# Tuning a nanobody against ribosomal protein uS5c

The target is small ribosomal subunit protein uS5c from *Cyanidium caldarium*: MSRDTSANSSGQQNYTWSERVIQITRVTKVVKGGKKLSFRAIIVIGNNQGSVGVGVGKASDVIGAVKKGVSDCKKQIIEFPLTSSSTISHAVEGRFGAASVILKPSVQGSGVIAGGAMRTVIELSGIKNIVAKQLGTKNHLNNAKATINALSKLNSKSSQLSLMSFSN

The starting binder is a 120-residue nanobody: ELQLVESGGGLVQAGGSLTVSCAASGDTSRIQTMGWSRQAPGKERELVAEIDEKGNTKYADTVKGRFTISRDNAKNTLYLQMNSLKPEDTAMYYCAALAKDSVHTGILHWGQGTQVTVSG

Computed backbone of the complex, before any changes:
Amino acid sequence: MSRDTSANSSGQQNYTWSERVIQITRVTKVVKGGKKLSFRAIIVIGNNQGSVGVGVGKASDVIGAVKKGVSDCKKQIIEFPLTSSSTISHAVEGRFGAASVILKPSVQGSGVIAGGAMRTVIELSGIKNIVAKQLGTKNHLNNAKATINALSKLNSKSSQLSLMSFSN
Amino acid sequence: ELQLVESGGGLVQAGGSLTVSCAASGDTSRIQTMGWSRQAPGKERELVAEIDEKGNTKYADTVKGRFTISRDNAKNTLYLQMNSLKPEDTAMYYCAALAKDSVHTGILHWGQGTQVTVSG
Repeated sequence: MSRDTSANSSGQQNYTWSERVIQITRVTKVVKGGKKLSFRAIIVIGNNQGSVGVGVGKASDVIGAVKKGVSDCKKQIIEFPLTSSSTISHAVEGRFGAASVILKPSVQGSGVIAGGAMRTVIELSGIKNIVAKQLGTKNHLNNAKATINALSKLNSKSSQLSLMSFSN
Repeated sequence: ELQLVESGGGLVQAGGSLTVSCAASGDTSRIQTMGWSRQAPGKERELVAEIDEKGNTKYADTVKGRFTISRDNAKNTLYLQMNSLKPEDTAMYYCAALAKDSVHTGILHWGQGTQVTVSG
């Protein structure tokens, strides 16, 4: 199945997707008769407009691992609302495995204050102003997924409805 | 911004030879791994060969012994010498380059492709 994911596939708007490789690891698998070399790639894709995904690819070659990782990302895209200041509406926390991240909104012009895998996810999602802190393990994949989980909470229906006083 | 442009494709008789090239331009200083993939009609794109910045190569089993990948870092050009061509080698051949965006991140770039057609 070869469908162009960068054009007209969404059916409503053409989005330009960016792809980043955040880690490539050589993986040696012990098999009968020796060792077999493979590569594991961790990929982030995003449209810079509130959609972002994280994925993993494995292949016997670098380019193949990256290609598979991009395909994996497409299965796991999340969407969240960006504010007019290109930030998030409120502080959120996310966890995945031993990874824990806190994301806090920031004012326009402050930039992205985030490290490691969190920064890549945040940047490709379209956030321009945010403070993020890594609270747990330094594992790249788990921190990327924890960031995804945090961003997913911004789209929660109960979060949007709970205790929203009718503003007047 | 890194750009990749393939050339050298064409029609060739089975058993013949052909060299395809990929010229990289723009921000070429951070290129790590380059490679060739191909896509035949009705099939998914598959790896043909790749070469890293140190010259280490990897080939698909279907082309080993027949195809040779090389790169000229001074000219920022990737080559694929294809010998003993078979009709099964007919495909659109795409250049790919993995380039560093930062110390820990990279971007995979693709060219537009060049058609290779092998007639029996």

The target site combines strand residues, including Arg20 to Ile24 and Phe39, with a loop carrying Ser60 and Asp61 and a hydrophobic helical patch of Val62, Ile63 and Val66. Numbering runs sequentially along each chain, without an antibody scheme.

All structures and binding effects here are computed, not measured. Each design is made from, and compared with, the best so far, called the reference.

## Design 1: K58R/D101F

The binder's Lys58, in CDR2, touches target Ser60, while Asp101, in CDR3, forms a salt bridge with target Arg20. With both replaced, is binding predicted to drop?

Result: No, it's predicted to rise, and this becomes the reference. Arg58 meets target Phe39 and Asp61, and Phe101 lies against Arg20. Each pairs an arginine with an aromatic ring, so either could be helping.

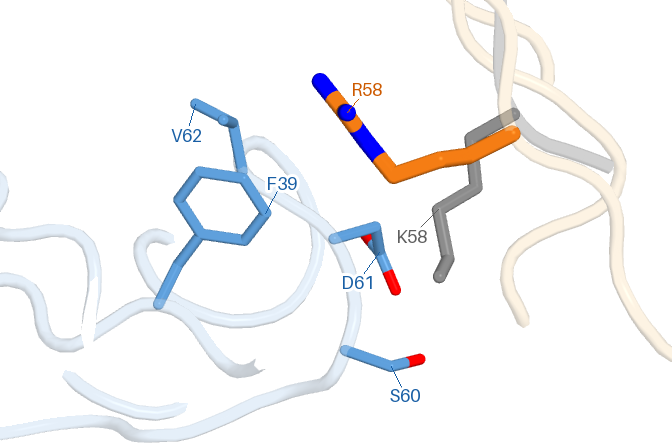
K58R beside target Phe39, Ser60 and Asp61, with the old side chain gray, the new one orange and target residues blue. Here and below, any dashes link polar atoms that lie close in one sampled model; the text follows the consensus of the predictions, so the two can differ.

## Design 2: L98M

Leu98, in CDR3, rests against target Ile24. Would methionine make the binder better?

Result: Probably not; it looks far worse, with no reliable binding position. Leucine's compact, branched shape may support the loop in a way that flexible methionine cannot.

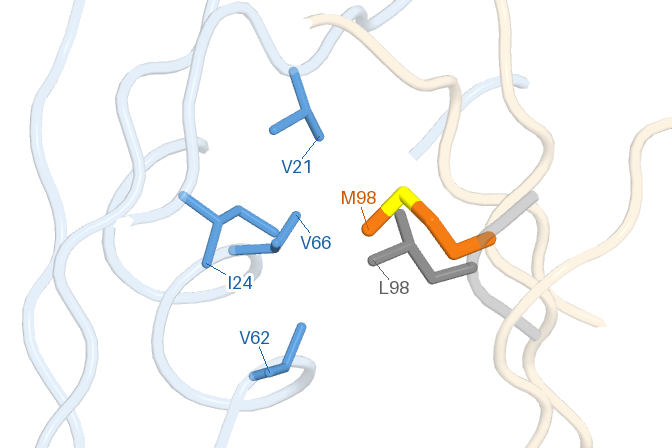
L98M near target Val21, Ile24, Val62 and Val66.

## Design 3: E50L/I107Y

Glu50, in CDR2, hydrogen-bonds to the backbone of target Val62 and Ile63, despite lying near the similarly charged Asp61. CDR3's Ile107 touches target Arg20. What happens to binding with leucine and tyrosine in their places?

Result: Predicted binding decreases sharply, and the complex becomes uncertain. Leucine removes the charge repulsion but cannot make those hydrogen bonds, which may matter more. The bulky tyrosine could also contribute.

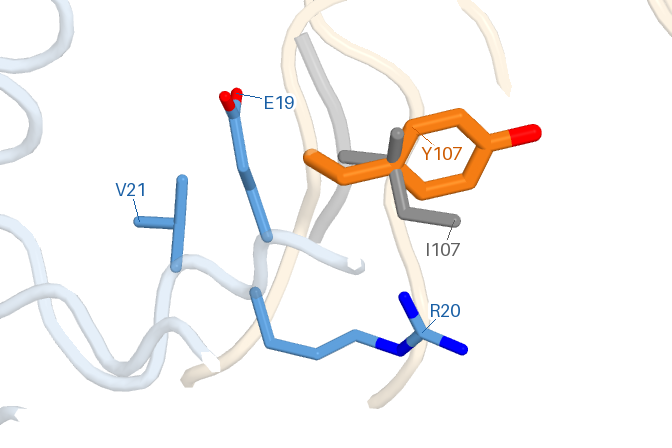
I107Y, overlaid on the reference pose, near target Glu19, Arg20 and Val21.

## Design 4: T33S/E50A

Thr33, in CDR1, sits against target Val62 and Ile63, the same pair that binder Glu50 holds. Does shrinking both side chains reduce affinity?

Result: Yes, modelled affinity decreases greatly, and no convincing complex forms. Losing threonine's methyl group and glutamate's hydrogen bonds plausibly loosens the hold on the helix.

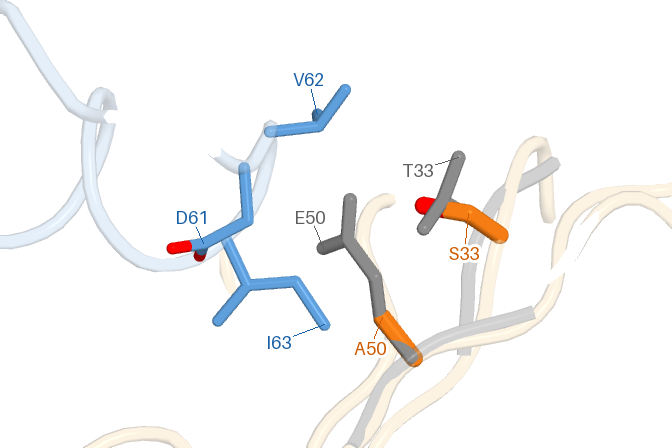
T33S/E50A, overlaid on the reference pose, beside target Asp61, Val62 and Ile63.

## Design 5: G35L/H104R

CDR1's Gly35 grazes target Ile63, and CDR3's His104 brushes target Val21 and Ile22. What happens to affinity when they become leucine and arginine?

Result: Predicted affinity falls steeply, leaving the binder's placement unclear. There may be no room for leucine at 35, though the arginine's effect cannot be separated out.

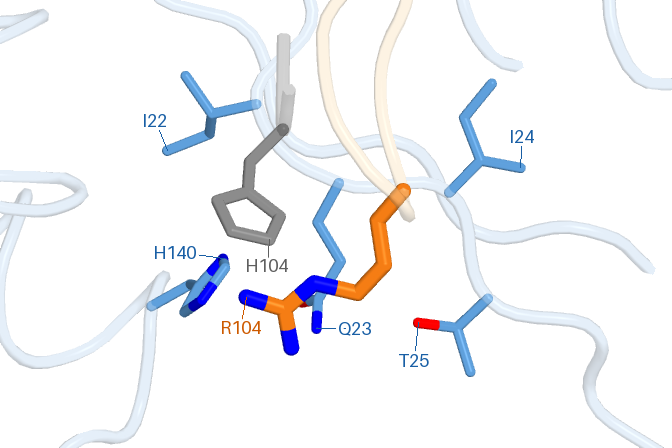
H104R, overlaid on the reference pose, near target Ile22, Gln23, Ile24 and His140.

## Design 6: G35V/R58V

The binder's Gly35 just reaches target Ile63, while its Arg58 contacts target Phe39 and Asp61. Gain, loss or no change from valine at both?

Result: A large predicted loss, without a dependable pose. Valine may crowd position 35, lack arginine's reach at 58, or both.

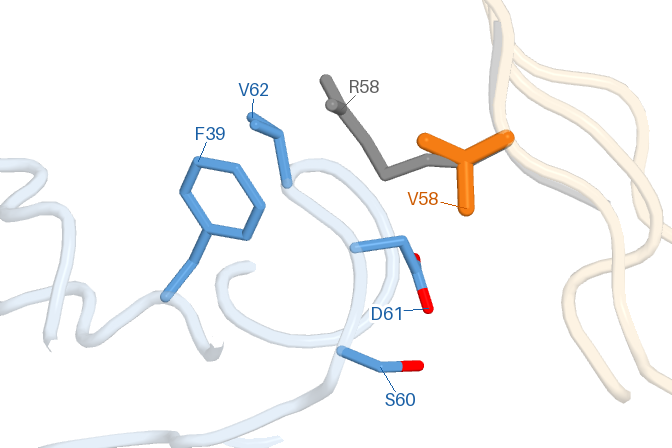
R58V, overlaid on the reference pose, near target Phe39, Ser60 and Asp61.

## Design 7: T33V

The binder's Thr33 carries a polar hydroxyl next to target Val62 and Ile63. Assume valine takes its place. Is binding predicted to drop?

Result: No, it's predicted to rise, and T33V joins the reference. Val33 touches the same two residues. Swapping the hydroxyl for a methyl preserves the shape and probably suits these hydrophobic neighbors better.

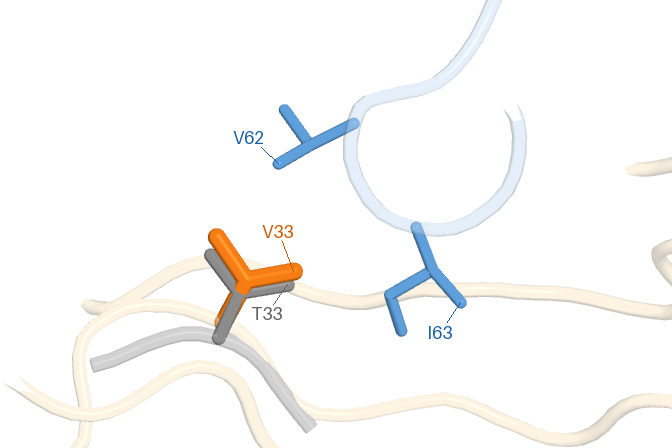
T33V beside target Val62 and Ile63.

## Design 8: M34L

Met34, in CDR1, makes only glancing contact with target Ile63. Would leucine improve the binder?

Result: Probably not; it looks about the same, so Met34 stays. Leu34 is just as peripheral, which may explain the indifference. Binder Leu98 loses a contact with target Val21 at no evident cost.

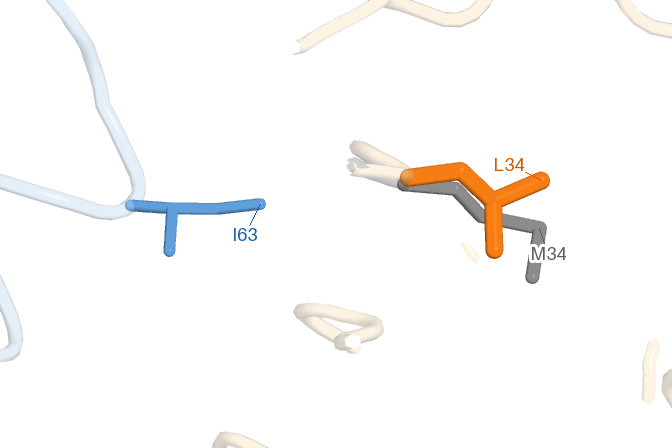
M34L near target Ile63.

## Design 9: R58Y/I107V

Binder Arg58 lies against target Phe39 and Asp61, and binder Ile107 against target Arg20. How does binding respond to tyrosine at 58 and valine at 107?

Result: Predicted binding decreases, and the reference stands. Tyr58 touches target Ser60 and Asp61 but gives up Phe39, while Val107 only skims Glu19 and Arg20. Thinner packing, or the missing positive charge near Asp61, could be responsible.

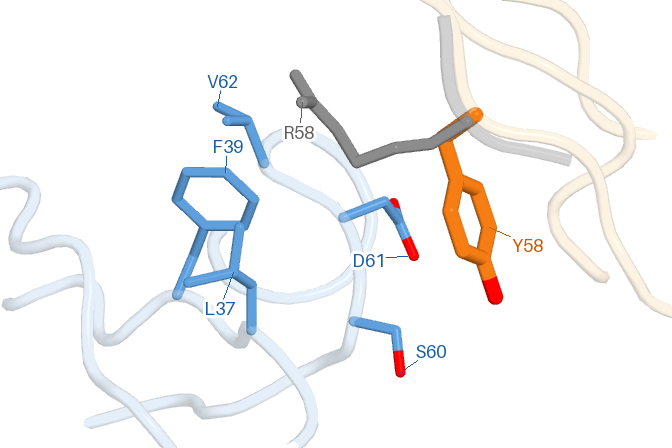
R58Y near target Phe39, Ser60 and Asp61.

## Design 10: A96F/T105Y

In CDR3, Ala96 touches target Ile63 and Thr105 touches target Ile22. Do aromatic rings at these positions reduce affinity?

Result: Yes, computed affinity decreases greatly. The binder adopts a different pose, with Phe96 on target Val62 and Ile63, and Tyr105 on target Gln23 and His140. The rings may be too large for the original arrangement, so new contacts need not mean a better fit.

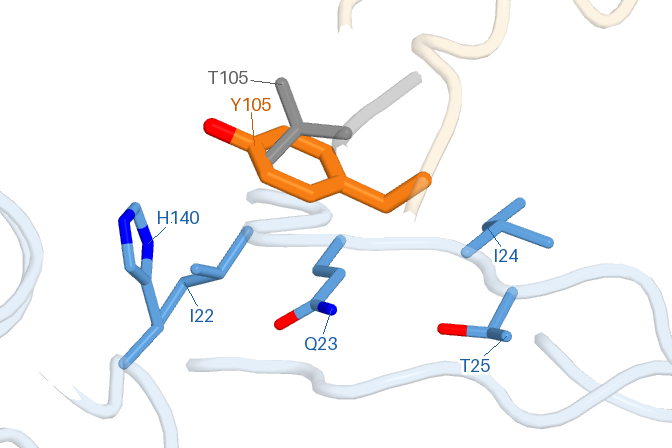
T105Y near target Ile22, Gln23 and His140, with the old binder overlaid on the new pose.

## Design 11: H104E/G106Y

Binder His104 lightly touches target Val21 and Ile22, and CDR3's Gly106 forms a backbone-to-backbone hydrogen bond with Val21. What happens to affinity with glutamate and tyrosine here?

Result: Predicted affinity falls a long way, and no clear pose emerges. Tyrosine might disrupt the backbone pairing, although the new charge at 104 is also a suspect.

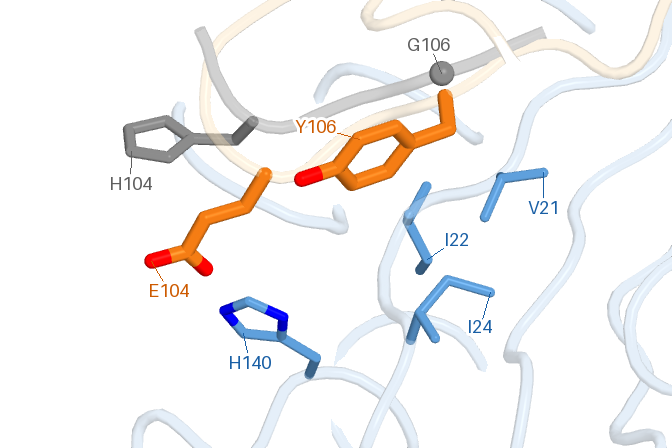
H104E/G106Y, overlaid on the reference pose, near target Val21, Ile22, Ile24 and His140.

## Design 12: G106I

Binder Gly106 holds target Val21 through its backbone. Gain, loss or no change from isoleucine alone?

Result: A large predicted loss, and the binder cannot be placed reliably. Isoleucine branches right beside the backbone, where its bulk may keep the two chains from pairing.

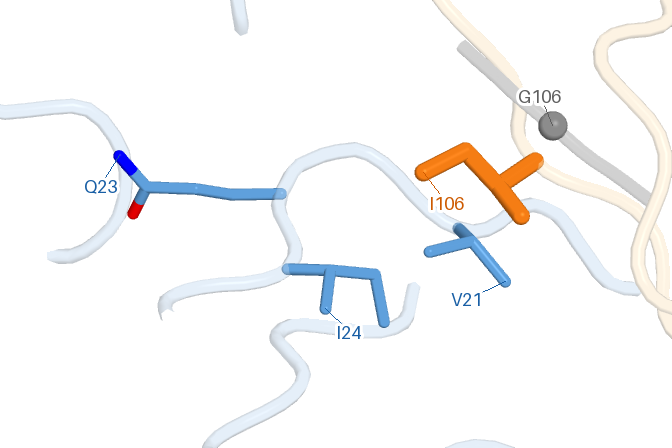
G106I, overlaid on the reference pose, near target Val21, Gln23 and Ile24.

## Design 13: G106M/I107V

Binder Gly106 pairs with target Val21, and its neighbor Ile107 leans on target Arg20. Suppose they become methionine and valine. Is binding predicted to drop?

Result: No, it's predicted to rise, and both mutations are carried forward. Met106 keeps the backbone hydrogen bond and adds packing against target Val21 and Ile24, while Val107 still meets Arg20. Binder Leu98 and Thr105 lose their contacts with target Val21 and Ile22, respectively.

Unbranched methionine may thread into a space that isoleucine cannot enter, though the gain belongs to the pair of mutations.

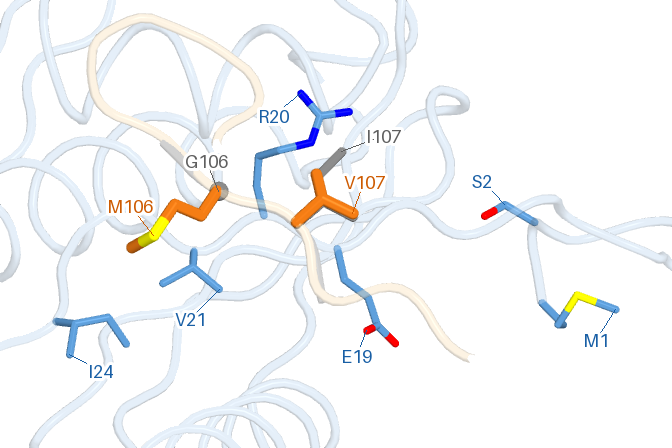
G106M/I107V beside target Glu19, Arg20, Val21 and Ile24.

## Design 14: M34V/T105V/M106V

In the binder, Met34 grazes target Ile63, Thr105 now touches target Arg20, and Met106 engages target Val21 and Ile24. Would three valines make it better?

Result: Probably not; it looks far worse, with no trustworthy complex. Valine at 106 branches as isoleucine does, which fits the crowding explanation, but the other mutations may share the blame.

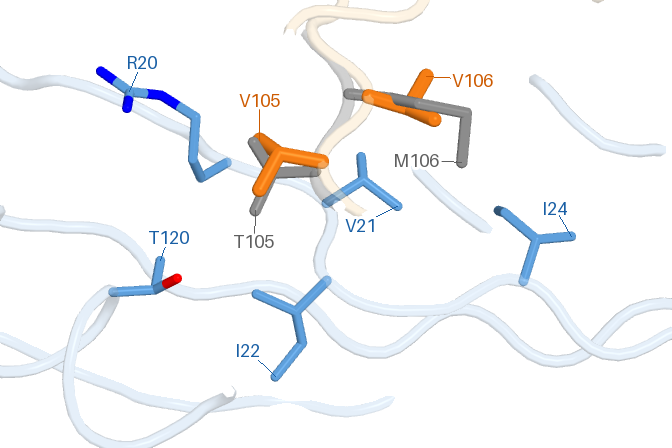
T105V/M106V, overlaid on the reference pose, near target Arg20, Val21, Ile22 and Ile24.

## Design 15: E50L/L98M

Binder Glu50 hydrogen-bonds to target Val62 and Ile63, and binder Leu98 now rests on target Val66. What happens to binding with leucine at 50 and methionine at 98?

Result: Predicted binding decreases sharply, and the pose is unresolved. L98M was already damaging alone, and removing glutamate's hydrogen bonds probably adds to the harm.

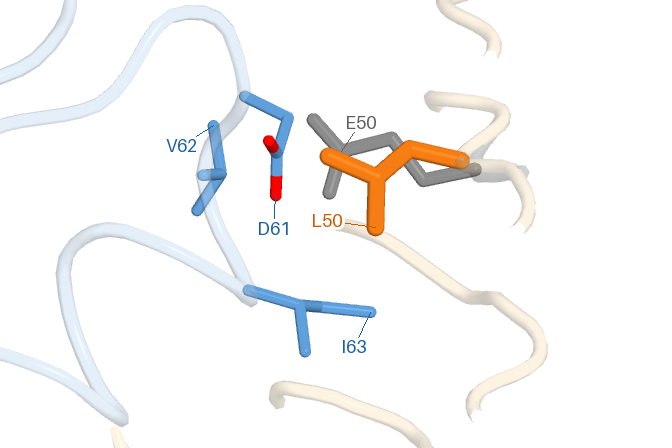
E50L, overlaid on the reference pose, beside target Asp61, Val62 and Ile63.

## Design 16: E50K/F101L

The binder's Glu50 sits near negatively charged target Asp61, and its Phe101 lies against target Arg20. Does lysine at 50, with leucine at 101, reduce affinity?

Result: Yes, expected affinity decreases greatly, with no well-defined complex. Lysine complements Asp61 in charge but cannot accept hydrogen bonds from the target backbone, which may be glutamate's main job. Losing the ring at 101 could also hurt.

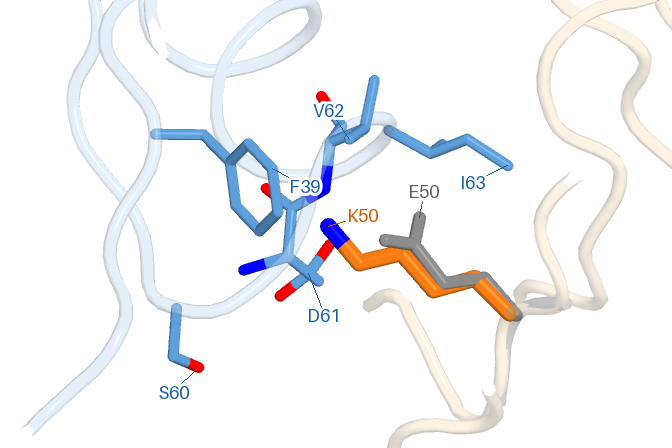
E50K, overlaid on the reference pose, near target Asp61, Val62 and Ile63.

## Design 17: Q32L/T57K/S102N

Gln32 in CDR1, Thr57 in CDR2 and Ser102 in CDR3 make no consistent contact with the target. What happens to affinity when all three change?

Result: Predicted affinity rises, and this becomes the reference. The new residues make no lasting contact either, so the contacts do not explain the gain.

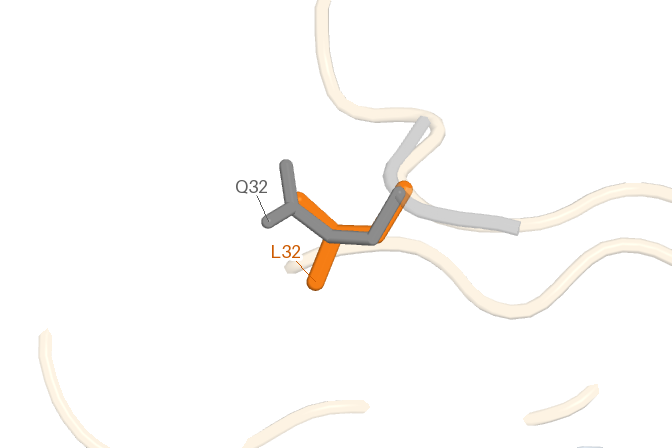
Q32L, with no target residue close enough to be drawn.

## Design 18: G35H/A96L

Binder Gly35 brushes target Ile63, and binder Ala96 sits directly against it. Gain, loss or no change from enlarging both?

Result: A large predicted loss, with no credible placement. Like the earlier enlargements at these positions, this suggests that small residues leave room for Ile63.

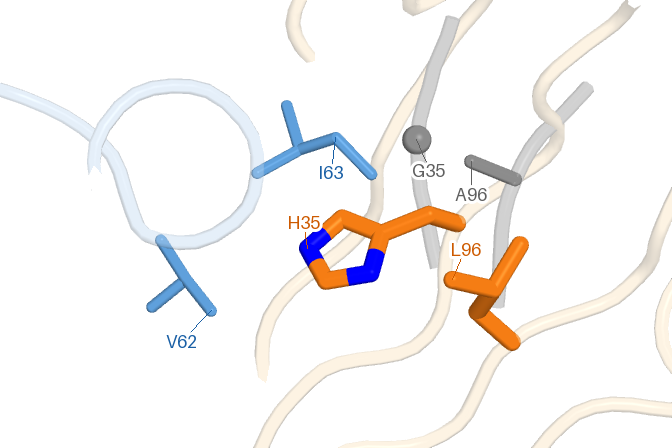
G35H/A96L, with target Val62 and Ile63.

## The final design

The best overall is design 17, carrying Q32L/T33V/T57K/K58R/D101F/S102N/G106M/I107V. It is predicted to bind far better than the starting nanobody, and its interface is modelled with confidence.

Its sequence is: ELQLVESGGGLVQAGGSLTVSCAASGDTSRILVMGWSRQAPGKERELVAEIDEKGNKRYADTVKGRFTISRDNAKNTLYLQMNSLKPEDTAMYYCAALAKFNVHTMVLHWGQGTQVTVSG

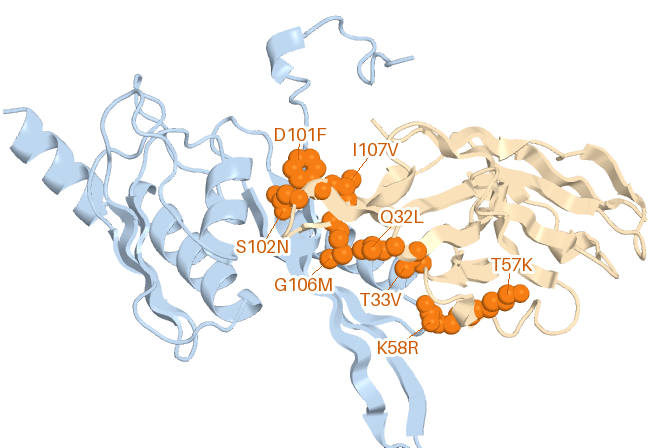
The final complex, with the target pale blue, the binder pale orange and side chains that differ from the start as orange spheres.

## What this target wants

At the target helix, the predictions favor a close hydrophobic fit around Val62, Ile63 and Val66, supplied by binder Val33, Ala96, Leu108 and Trp110. Valine at 33 is the one gain traced to a single mutation. Binder Glu50 adds hydrogen bonds to the helix backbone, and Arg58 reaches target Phe39 nearby.

Along the target strand, they favor backbone pairing between binder position 106 and target Val21, with a flexible methionine extending to Ile24. Binder Phe101, Thr105 and Val107 gather around target Arg20, where the original salt bridge appears dispensable.

The clearest mutations to avoid are L98M and G106I, each predicted to be very harmful alone. Every design that replaces binder Glu50 or enlarges Gly35 or Ala96 also fares far worse, although none tests such a mutation in isolation. The predictions therefore favor keeping 35 and 96 small, and keeping glutamate at 50 despite the like charge beside it.